# Tuning a nanobody against a putative glyceraldehyde-3-phosphate dehydrogenase

The target, a putative glyceraldehyde-3-phosphate dehydrogenase from Pseudomonadota: MSKTPVIVCTAHRGVVFGDTKNPKKNPIKLKNARMCLYWPSEIGGVFGLGDVGPNADTKISATLSKIELRDVTAVFAVSSEAVKAWKKAPVQGRS

The starting nanobody: QVQLQESGGGLVQAGGSLRLSCAASGSTSRIVAMGWYRQAPGKQRELLASIDNGGKTNYADSVKDRFTISRDNAKNTVYLQINSLKPEDTAVYYCNSLNRIAPLYYESYWGQGTQVTVSS

Modelled complex:
């Protein structure tokens, strides 16, 4: 099966973008995962992160090749437009 | 599964107001939230406002003092009141629904959009 881009929300406010073969599983495994560390209010939280993706003021982690998330509270499909924005977002660092 | 129909767009002079409507039909029991987006020519689509089934609203900072999202008693129709309109608000306005497809899995559906044009 093809991989599905998703955002996974966890019980401790984790918000993680990545690719999965099975978006309905819990626990869920993601490849090439990136965490949203901060979003400005105009993003509209997970709703906007999934539909439009991060903007320049959104802080996104470095990529993890694989992660398993266990305390899943929700999984959201990510639009193709949002996938592009997530993949090109710079890594939140010291600068 | 869910069909969304926007209405209420049109041509309006700067300083004016419009009320946009979005009616949902089909598998509407799966809808958990609805929202409004817009896309101006040459720009990325942006989220303006959302409302969930419990009535909790969220707004983009750029519009929260001029735009109001609401839902009527039918619960499958949402409105966006857009006041003090400026030429910069000219865009196609899209309705969106967030749908629960499986116990923890959600997808979005989109309407076709309604044009709002603001003249000076």
């Amino acid at each position: 099966m093809s991989k599905t881009p998703v955002i996974v929300c966890t019980a401790h406010r984790g918000v993680v973008f990545g690719d999965t073969k099975n978006p309905k599983k819990n626990p869920i495994k993601l490849k090439n995962a990136r965490m949203c560390l901060y979003w400005p209010s105009e993003i509209g939280g997970v709703f906007g992160l999934g539909d439009v993706g991060p903007n320049a003021d959104t802080k996104i982690s470095a990529t993890l090749s694989k992660i398993e998330l266990r305390d899943v509270t929700a999984v959201f499909a990510v639009s193709s437009e949002a996938v592009k924005a997530w993949k090109k977002a710079p890594v939140q660092g010291r600068s | 599964q869910v069909q969304l129909q926007e209405s209420g767009g049109g041509l309006v002079q700067a300083g004016g107001s419009l009320r946009l409507s979005c009616a949902a039909s089909g598998s509407t029991s799966r809808i958990v939230a609805m929202g409004w987006y817009r896309q101006a020519p040459g720009k990325q689509r942006e989220l303006l406002a959302s409302i969930d089934n419990g009535g909790k609203t969220n707004y983009a900072d750029s519009v929260k003092d001029r735009f109001t999202i609401s839902r009527d008693n039918a619960k499958n129709t949402v409105y966006l009141q857009i006041n003090s309109l400026k030429p910069e608000d000219t865009a196609v306005y899209y309705c969106n629904s967030l749908n629960r497809i499986a116990p923890l899995y959600y997808e979005s559906y989109w309407g076709q959009g309604t044009q709002v044009t603001v003249s000076s």

The site has two parts. Along a target strand, the binder's CDR3 makes backbone hydrogen bonds with Val75 and Ala77. On a neighboring helical patch, CDR and framework side chains gather around the target's Phe47 and Asp51. Numbering is sequential along each chain and follows no antibody scheme.

All structures and binding effects here are computed, not measured, and may be mistaken. Each variant is built on and compared with the best design so far, called the template.

## 1. Y106V

What follows from putting a small, branched side chain in CDR3?

Result: The modelled interface deteriorates, and no reliable pose emerges. Binder Tyr106 lies against target Ala74 and Phe76 while its backbone bonds to the strand. Valine suits strands, but probably covers too little of this nonpolar surface.

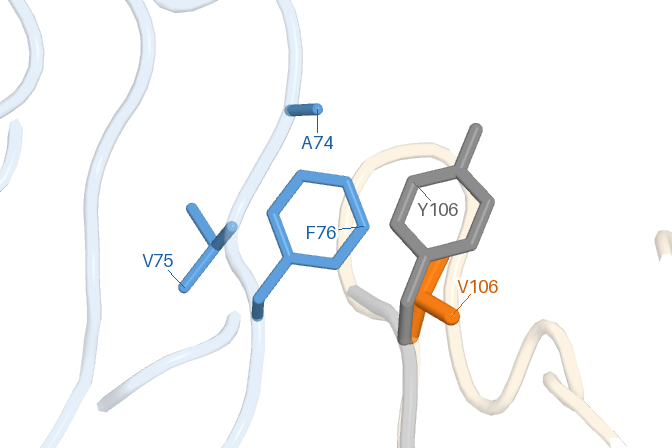
Y106V beside target Ala74, Val75 and Phe76, with the old side chain gray, the new one orange and target residues blue. Throughout, dashed lines are the polar contacts of just the one model drawn; only those that persist from model to model count as bonds in the text.

## 2. L98I + Y106F + E107H

How do two conservative CDR3 swaps and the removal of a negative charge fare?

Result: The variant is superior by the score and becomes the template. Binder Ile98 keeps target Phe47 but gives up Phe76, while Phe106 and His107 retain their predecessors' contacts. In the framework, Gln44 and Leu47 gain hydrogen bonds to the target backbone, as Tyr37 and Asp61 lose theirs to target Asp51 and Ser41. This mixed exchange singles out no swap as the cause.

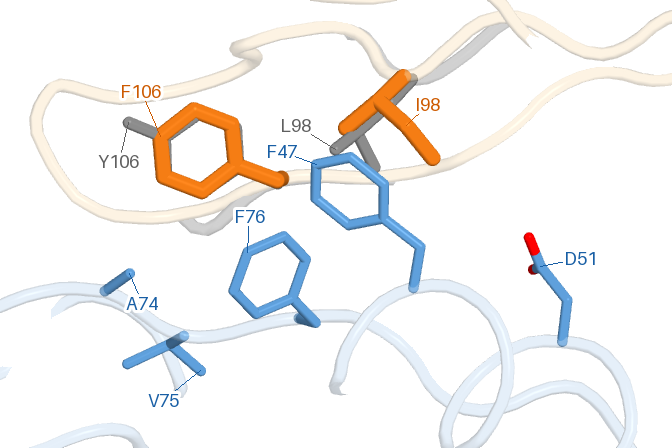
Y106F and L98I near target Phe47, Asp51, Ala74 and Phe76.

## 3. N96Y + L104M + H107W

What do two larger rings and a methionine do in CDR3?

Result: The modelled interface deteriorates sharply. Binder Asn96 hydrogen-bonds to target Asp51, whereas tyrosine there only grazes Phe47. Binder Met104 keeps its backbone bond but loses touch with target Val72, and Trp107 still meets target Ala77. The lost polar partner is a plausible cost, which a new bond from binder Tyr37 to target Ile43 apparently cannot offset.

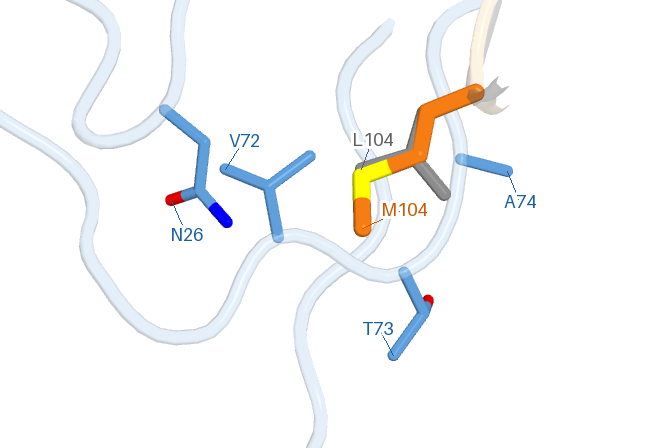
L104M beside target Asn26, Val72, Thr73 and Ala74.

## 4. I98W + Y105F + F106Y

What if CDR3 gains a tryptophan and a hydroxyl moves between adjacent rings?

Result: The modelled interface improves, and all three swaps carry forward. Where isoleucine reached only target Phe47, binder Trp98 also covers Gly50, Asp51 and Phe76, and hydrogen-bonds to Asp51. An indole offers both a broad nonpolar face and an NH donor, which seems apt here, although the swap is not tested alone.

Binder Phe105 loses target Lys24, and Tyr106 keeps the existing strand contacts. Framework Tyr37 regains its bond to target Asp51, while Gln44 of the binder loses its contacts.

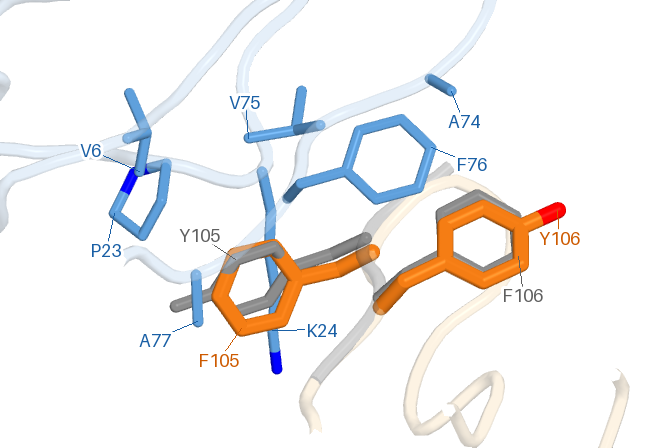
Y105F and F106Y with target Pro23, Lys24 and Ala74 through Ala77.

## 5. W98H + F105V + Y106E

How does exchanging these CDR3 aromatics for smaller or charged residues play out?

Result: This variant is far inferior by the score and cannot be placed with confidence. The template's rings cover target Phe47, Val75 and Phe76. Shrinking them, and bringing a carboxylate to nonpolar surface, probably undermines that packing.

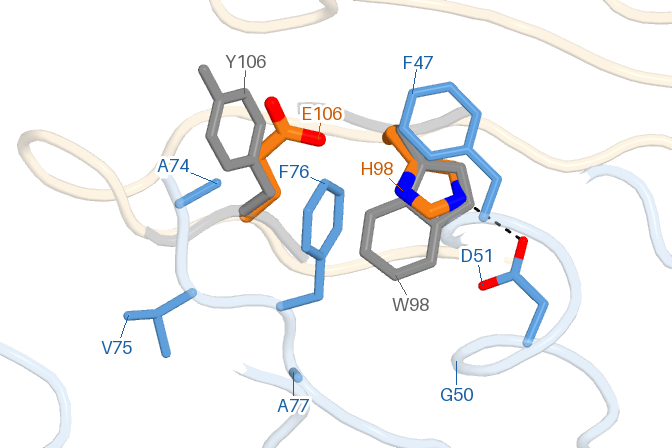
W98H and Y106E near target Phe47, Asp51 and Phe76.

## 6. F105L

Does it matter whether this CDR3 side chain is aromatic or aliphatic?

Result: The score is about level, and the template stays. Binder Leu105 keeps target Val75, trading Pro23 and Ala77 for Lys24, while its neighbor Leu104 picks up target Thr73. A ring appears dispensable here when another hydrophobic group replaces it.

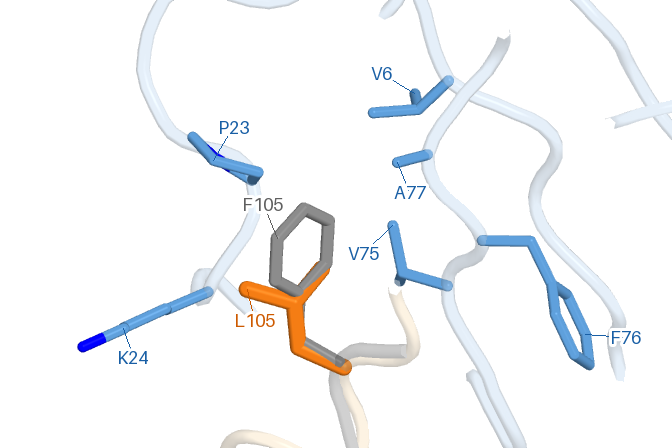
F105L among target Pro23, Lys24, Val75 and Ala77.

## 7. N96F + Y106P + S108H

What comes of adding a proline and enlarging two small polar residues in CDR3?

Result: The modelled interface deteriorates greatly, leaving no trustworthy pose. In the template, Asn96 and Ser108 hydrogen-bond to target Asp51, and Tyr106 pairs with the target strand. Proline lacks the backbone NH used in such pairing, so both parts of the site may suffer at once.

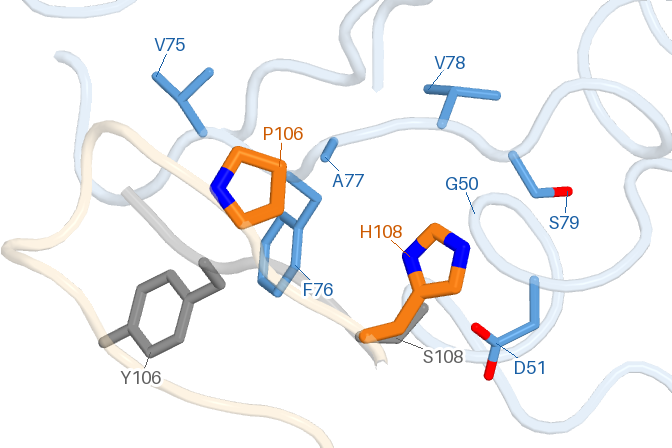
Y106P and S108H overlaid on the template's pose, near target Asp51 and Val75 through Ser79.

## 8. L104F + F105S + Y106F

What happens when two phenylalanines flank a serine in CDR3?

Result: By the score, the variant is inferior. Binder Phe104 adds contact with target Thr73, and the backbone pairing survives. Binder Ser105, however, only brushes target Val75, where phenylalanine covered Pro23, Val75 and Ala77. Since leucine is tolerated there, lost hydrophobic bulk is a reasonable suspect.

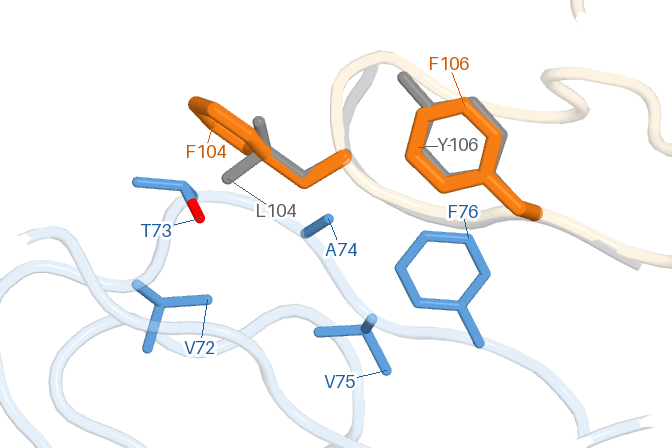
Y106F and L104F along target Val72 through Phe76.

## 9. N58I + N96V + Y106W

How does the binder fare with hydrophobic replacements for asparagines in CDR2 and CDR3, plus a larger ring?

Result: The modelled interface deteriorates. Binder Ile58 loses a faint contact with target Gly44, and Val96 cannot keep the hydrogen bond to target Asp51. Binder Trp106 reaches target Phe47 instead of Ala74, while Trp98 loses its packing against target Gly50, Asp51 and Phe76. The tryptophans may compete for room, and new framework contacts do not appear to compensate.

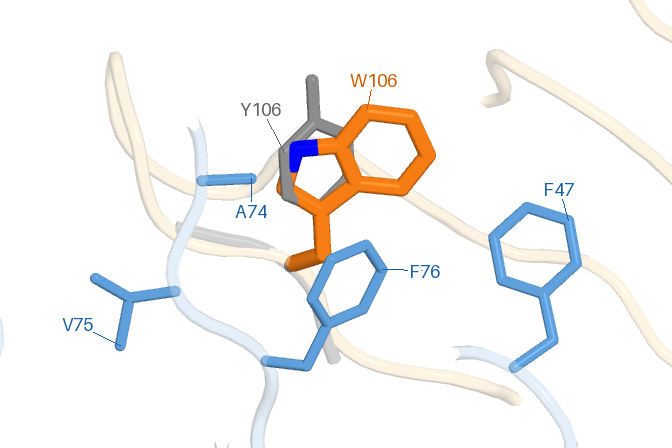
Y106W with target Phe47, Ala74, Val75 and Phe76.

## 10. W98D + L104T + Y106L

What is the effect of aspartate, threonine and leucine at these CDR3 positions?

Result: The variant is far inferior by the score, and its placement is uncertain. Aspartate replaces the indole that bonds to target Asp51, potentially setting like charges together. Binder position 106 also loses its ring, a loss already unfavorable with valine.

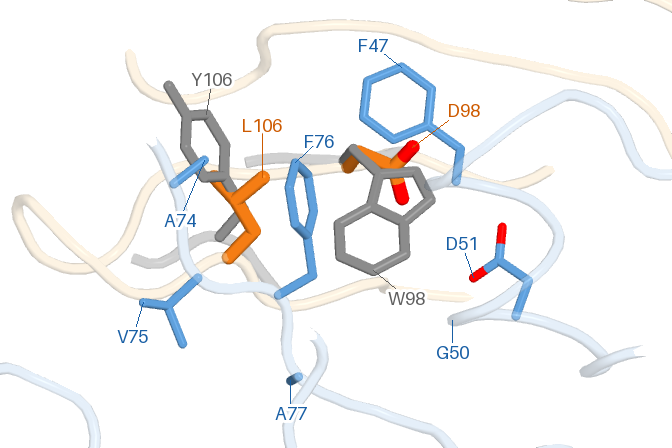
W98D and Y106L overlaid on the template's pose, near target Phe47, Asp51 and Phe76.

## 11. A33N + L104G + F105L

What if a CDR1 alanine grows while two CDR3 residues shrink?

Result: The modelled interface holds roughly steady, and the template is kept. Binder Asn33 meets target Phe47 as alanine did, and Leu105 again contacts target Lys24 and Val75. Binder Gly104 preserves the bond to target Val75 without any side chain, suggesting that this position works mainly through its backbone.

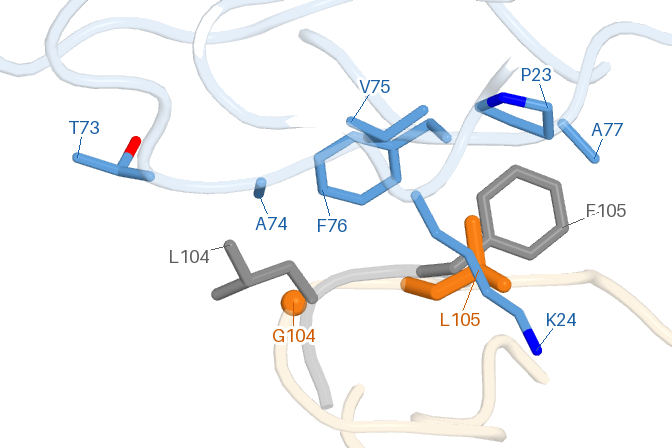
F105L and L104G near target Pro23, Lys24 and Thr73 through Ala77.

## 12. S108N

How does an amide compare with a hydroxyl late in CDR3?

Result: The modelled interface improves, making this the new template. Both serine and asparagine hydrogen-bond to target Asp51, so the contacts alone do not explain the gain. The longer amide may reach the carboxylate with better geometry.

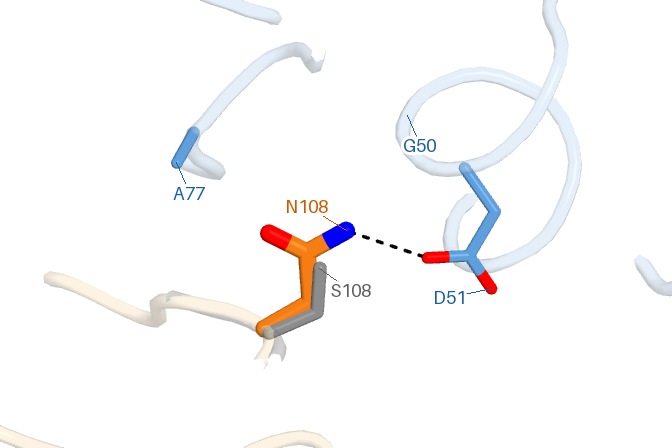
S108N beside target Gly50, Asp51 and Ala77.

## 13. N58D + F105K + N108V

What do new charges in CDR2 and CDR3 do alongside a valine?

Result: A large deterioration follows, with no dependable model of the complex. Binder Val108 cannot supply asparagine's hydrogen bond to target Asp51, and Lys105 puts a charge where a ring met target Val75 and Ala77. Either could matter, as could the acid replacing binder Asn58, which only skims the target.

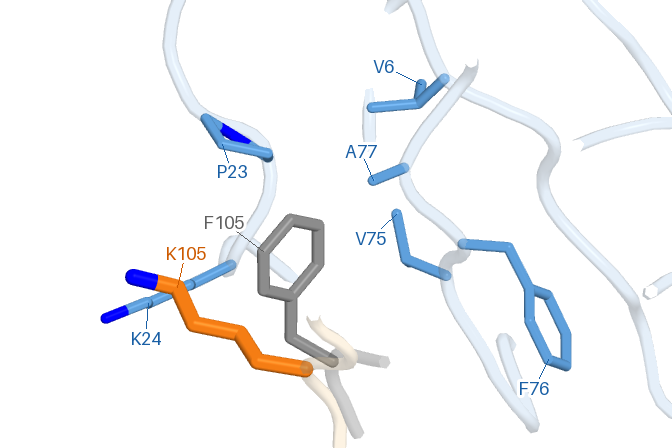
F105K overlaid on the template's pose, near target Pro23, Lys24, Val75 and Ala77.

## 14. N58L + Y106F + N108P

How does removing polar groups across CDR2 and CDR3 turn out?

Result: The score marks this variant as inferior. Binder Leu58 settles against target Gly44, and Phe106 keeps the strand contacts. Binder Pro108 loses the hydrogen bond to target Asp51 and makes only glancing contact, which is the likeliest cost.

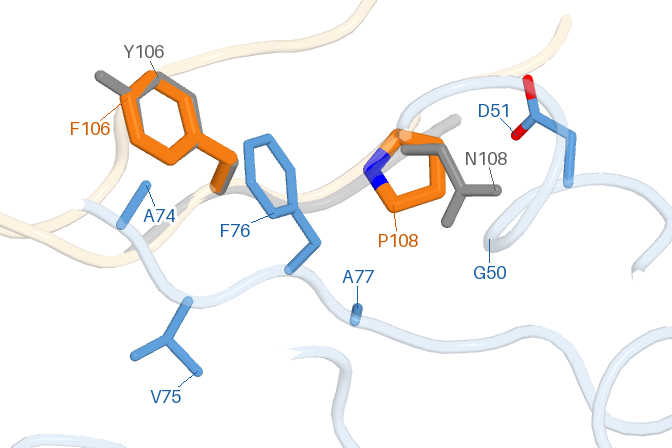
Y106F and N108P with target Asp51 and Ala74 through Ala77.

## 15. W98L + F105Y + Y106F

What if two CDR3 positions revert to their starting residues and a third sheds its hydroxyl?

Result: The modelled interface deteriorates markedly. Binder Leu98 still contacts target Phe47 and Phe76, but loses Gly50 and Asp51, hydrogen bond included. Binder Ala33 also leaves target Phe47. Although binder Tyr105 gains target Pro23 and Lys24, added packing elsewhere seems a poor substitute for the indole's reach.

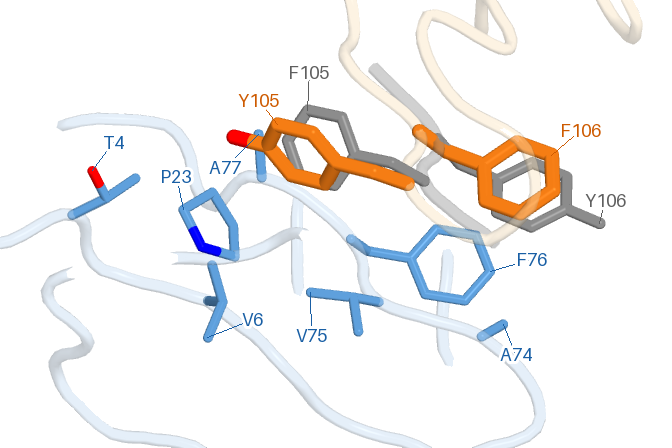
F105Y and Y106F near target Pro23 and Ala74 through Ala77.

## 16. N58R + W98F + N108S

How does a CDR2 arginine combine with a smaller ring and a restored serine in CDR3?

Result: The combination is far inferior by the score. Binder Phe98 rests against target Phe47, Asp51 and Phe76, but misses Gly50 and has no side-chain donor. Binder Ser108 keeps its hydrogen bond yet undoes a favorable swap. These changes probably outweigh binder Arg58 meeting target Gly44 and a new salt bridge from framework Arg45 to target Glu81.

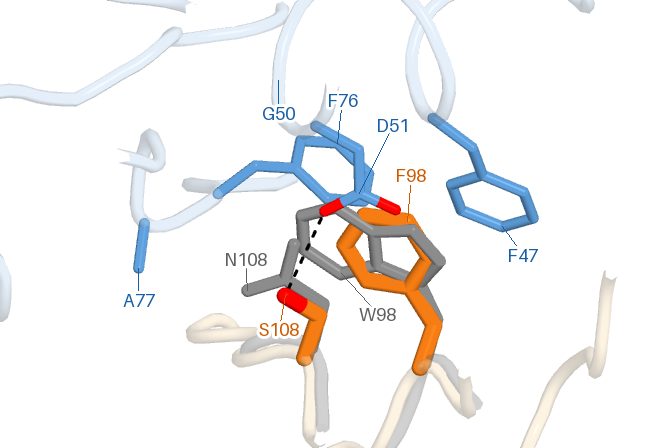
W98F and N108S with target Phe47, Gly50, Asp51 and Phe76.

## 17. W98K + L104H + F105L

What happens with lysine, histidine and leucine at these CDR3 positions?

Result: The modelled interface deteriorates severely, and no convincing pose is found. Lysine could in principle pair with target Asp51, but lacks the flat face that binder Trp98 presents to target Phe47 and Phe76. F105L alone is neutral and binder position 104 tolerates glycine, so suspicion falls mainly on W98K, though it is not isolated.

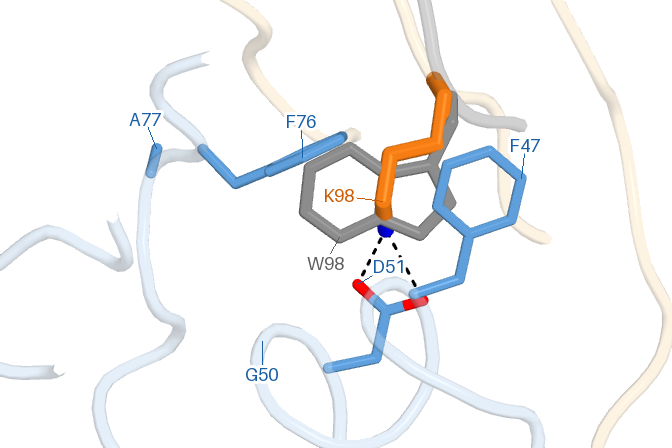
W98K near target Phe47, Gly50, Asp51 and Phe76.

## The final design and what the target wants

The best design overall is variant 12: QVQLQESGGGLVQAGGSLRLSCAASGSTSRIVAMGWYRQAPGKQRELLASIDNGGKTNYADSVKDRFTISRDNAKNTVYLQINSLKPEDTAVYYCNSWNRIAPLFYHNYWGQGTQVTVSS

It differs from the start by L98W + Y105F + E107H + S108N. It is far superior to the start by the score, and its interface is predicted with confidence.

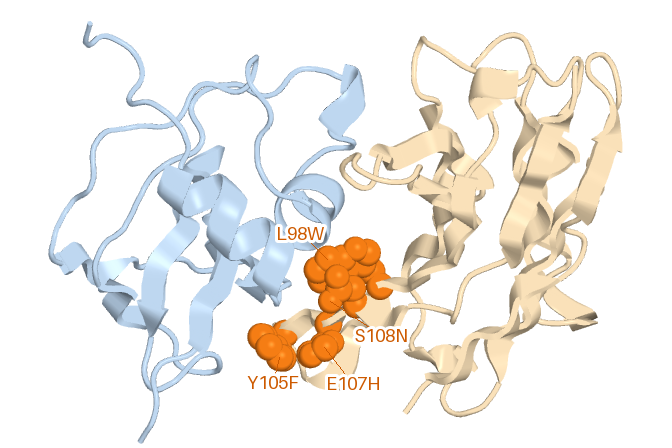
The final complex, with the target pale blue, the binder pale orange and side chains that differ from the start as orange spheres.

On the helical patch, the predictions favor a binder that covers target Phe47 and surrounds Asp51 with neutral hydrogen-bond donors. Binder Trp98 does both, supported by Tyr37, Asn96 and Asn108. Every variant that removes Trp98 fares far worse, though always with other swaps present. The preference for asparagine over serine at binder position 108 is shown in isolation.

Along the strand, they favor backbone pairing from binder positions 104 and 106 to target Val75 and Ala77, with tyrosine or phenylalanine at 106 lying over target Ala74 and Phe76. Binder position 105 suits a hydrophobic residue such as phenylalanine or leucine, while the side chain at 104 appears less important.

The binder changes to avoid, judging mostly from combined swaps, are smaller or charged residues at 98, nonaromatic residues or tryptophan at 106, serine or lysine at 105, hydrophobic or aromatic replacements for Asn96, and side chains at 108 that cannot donate a hydrogen bond.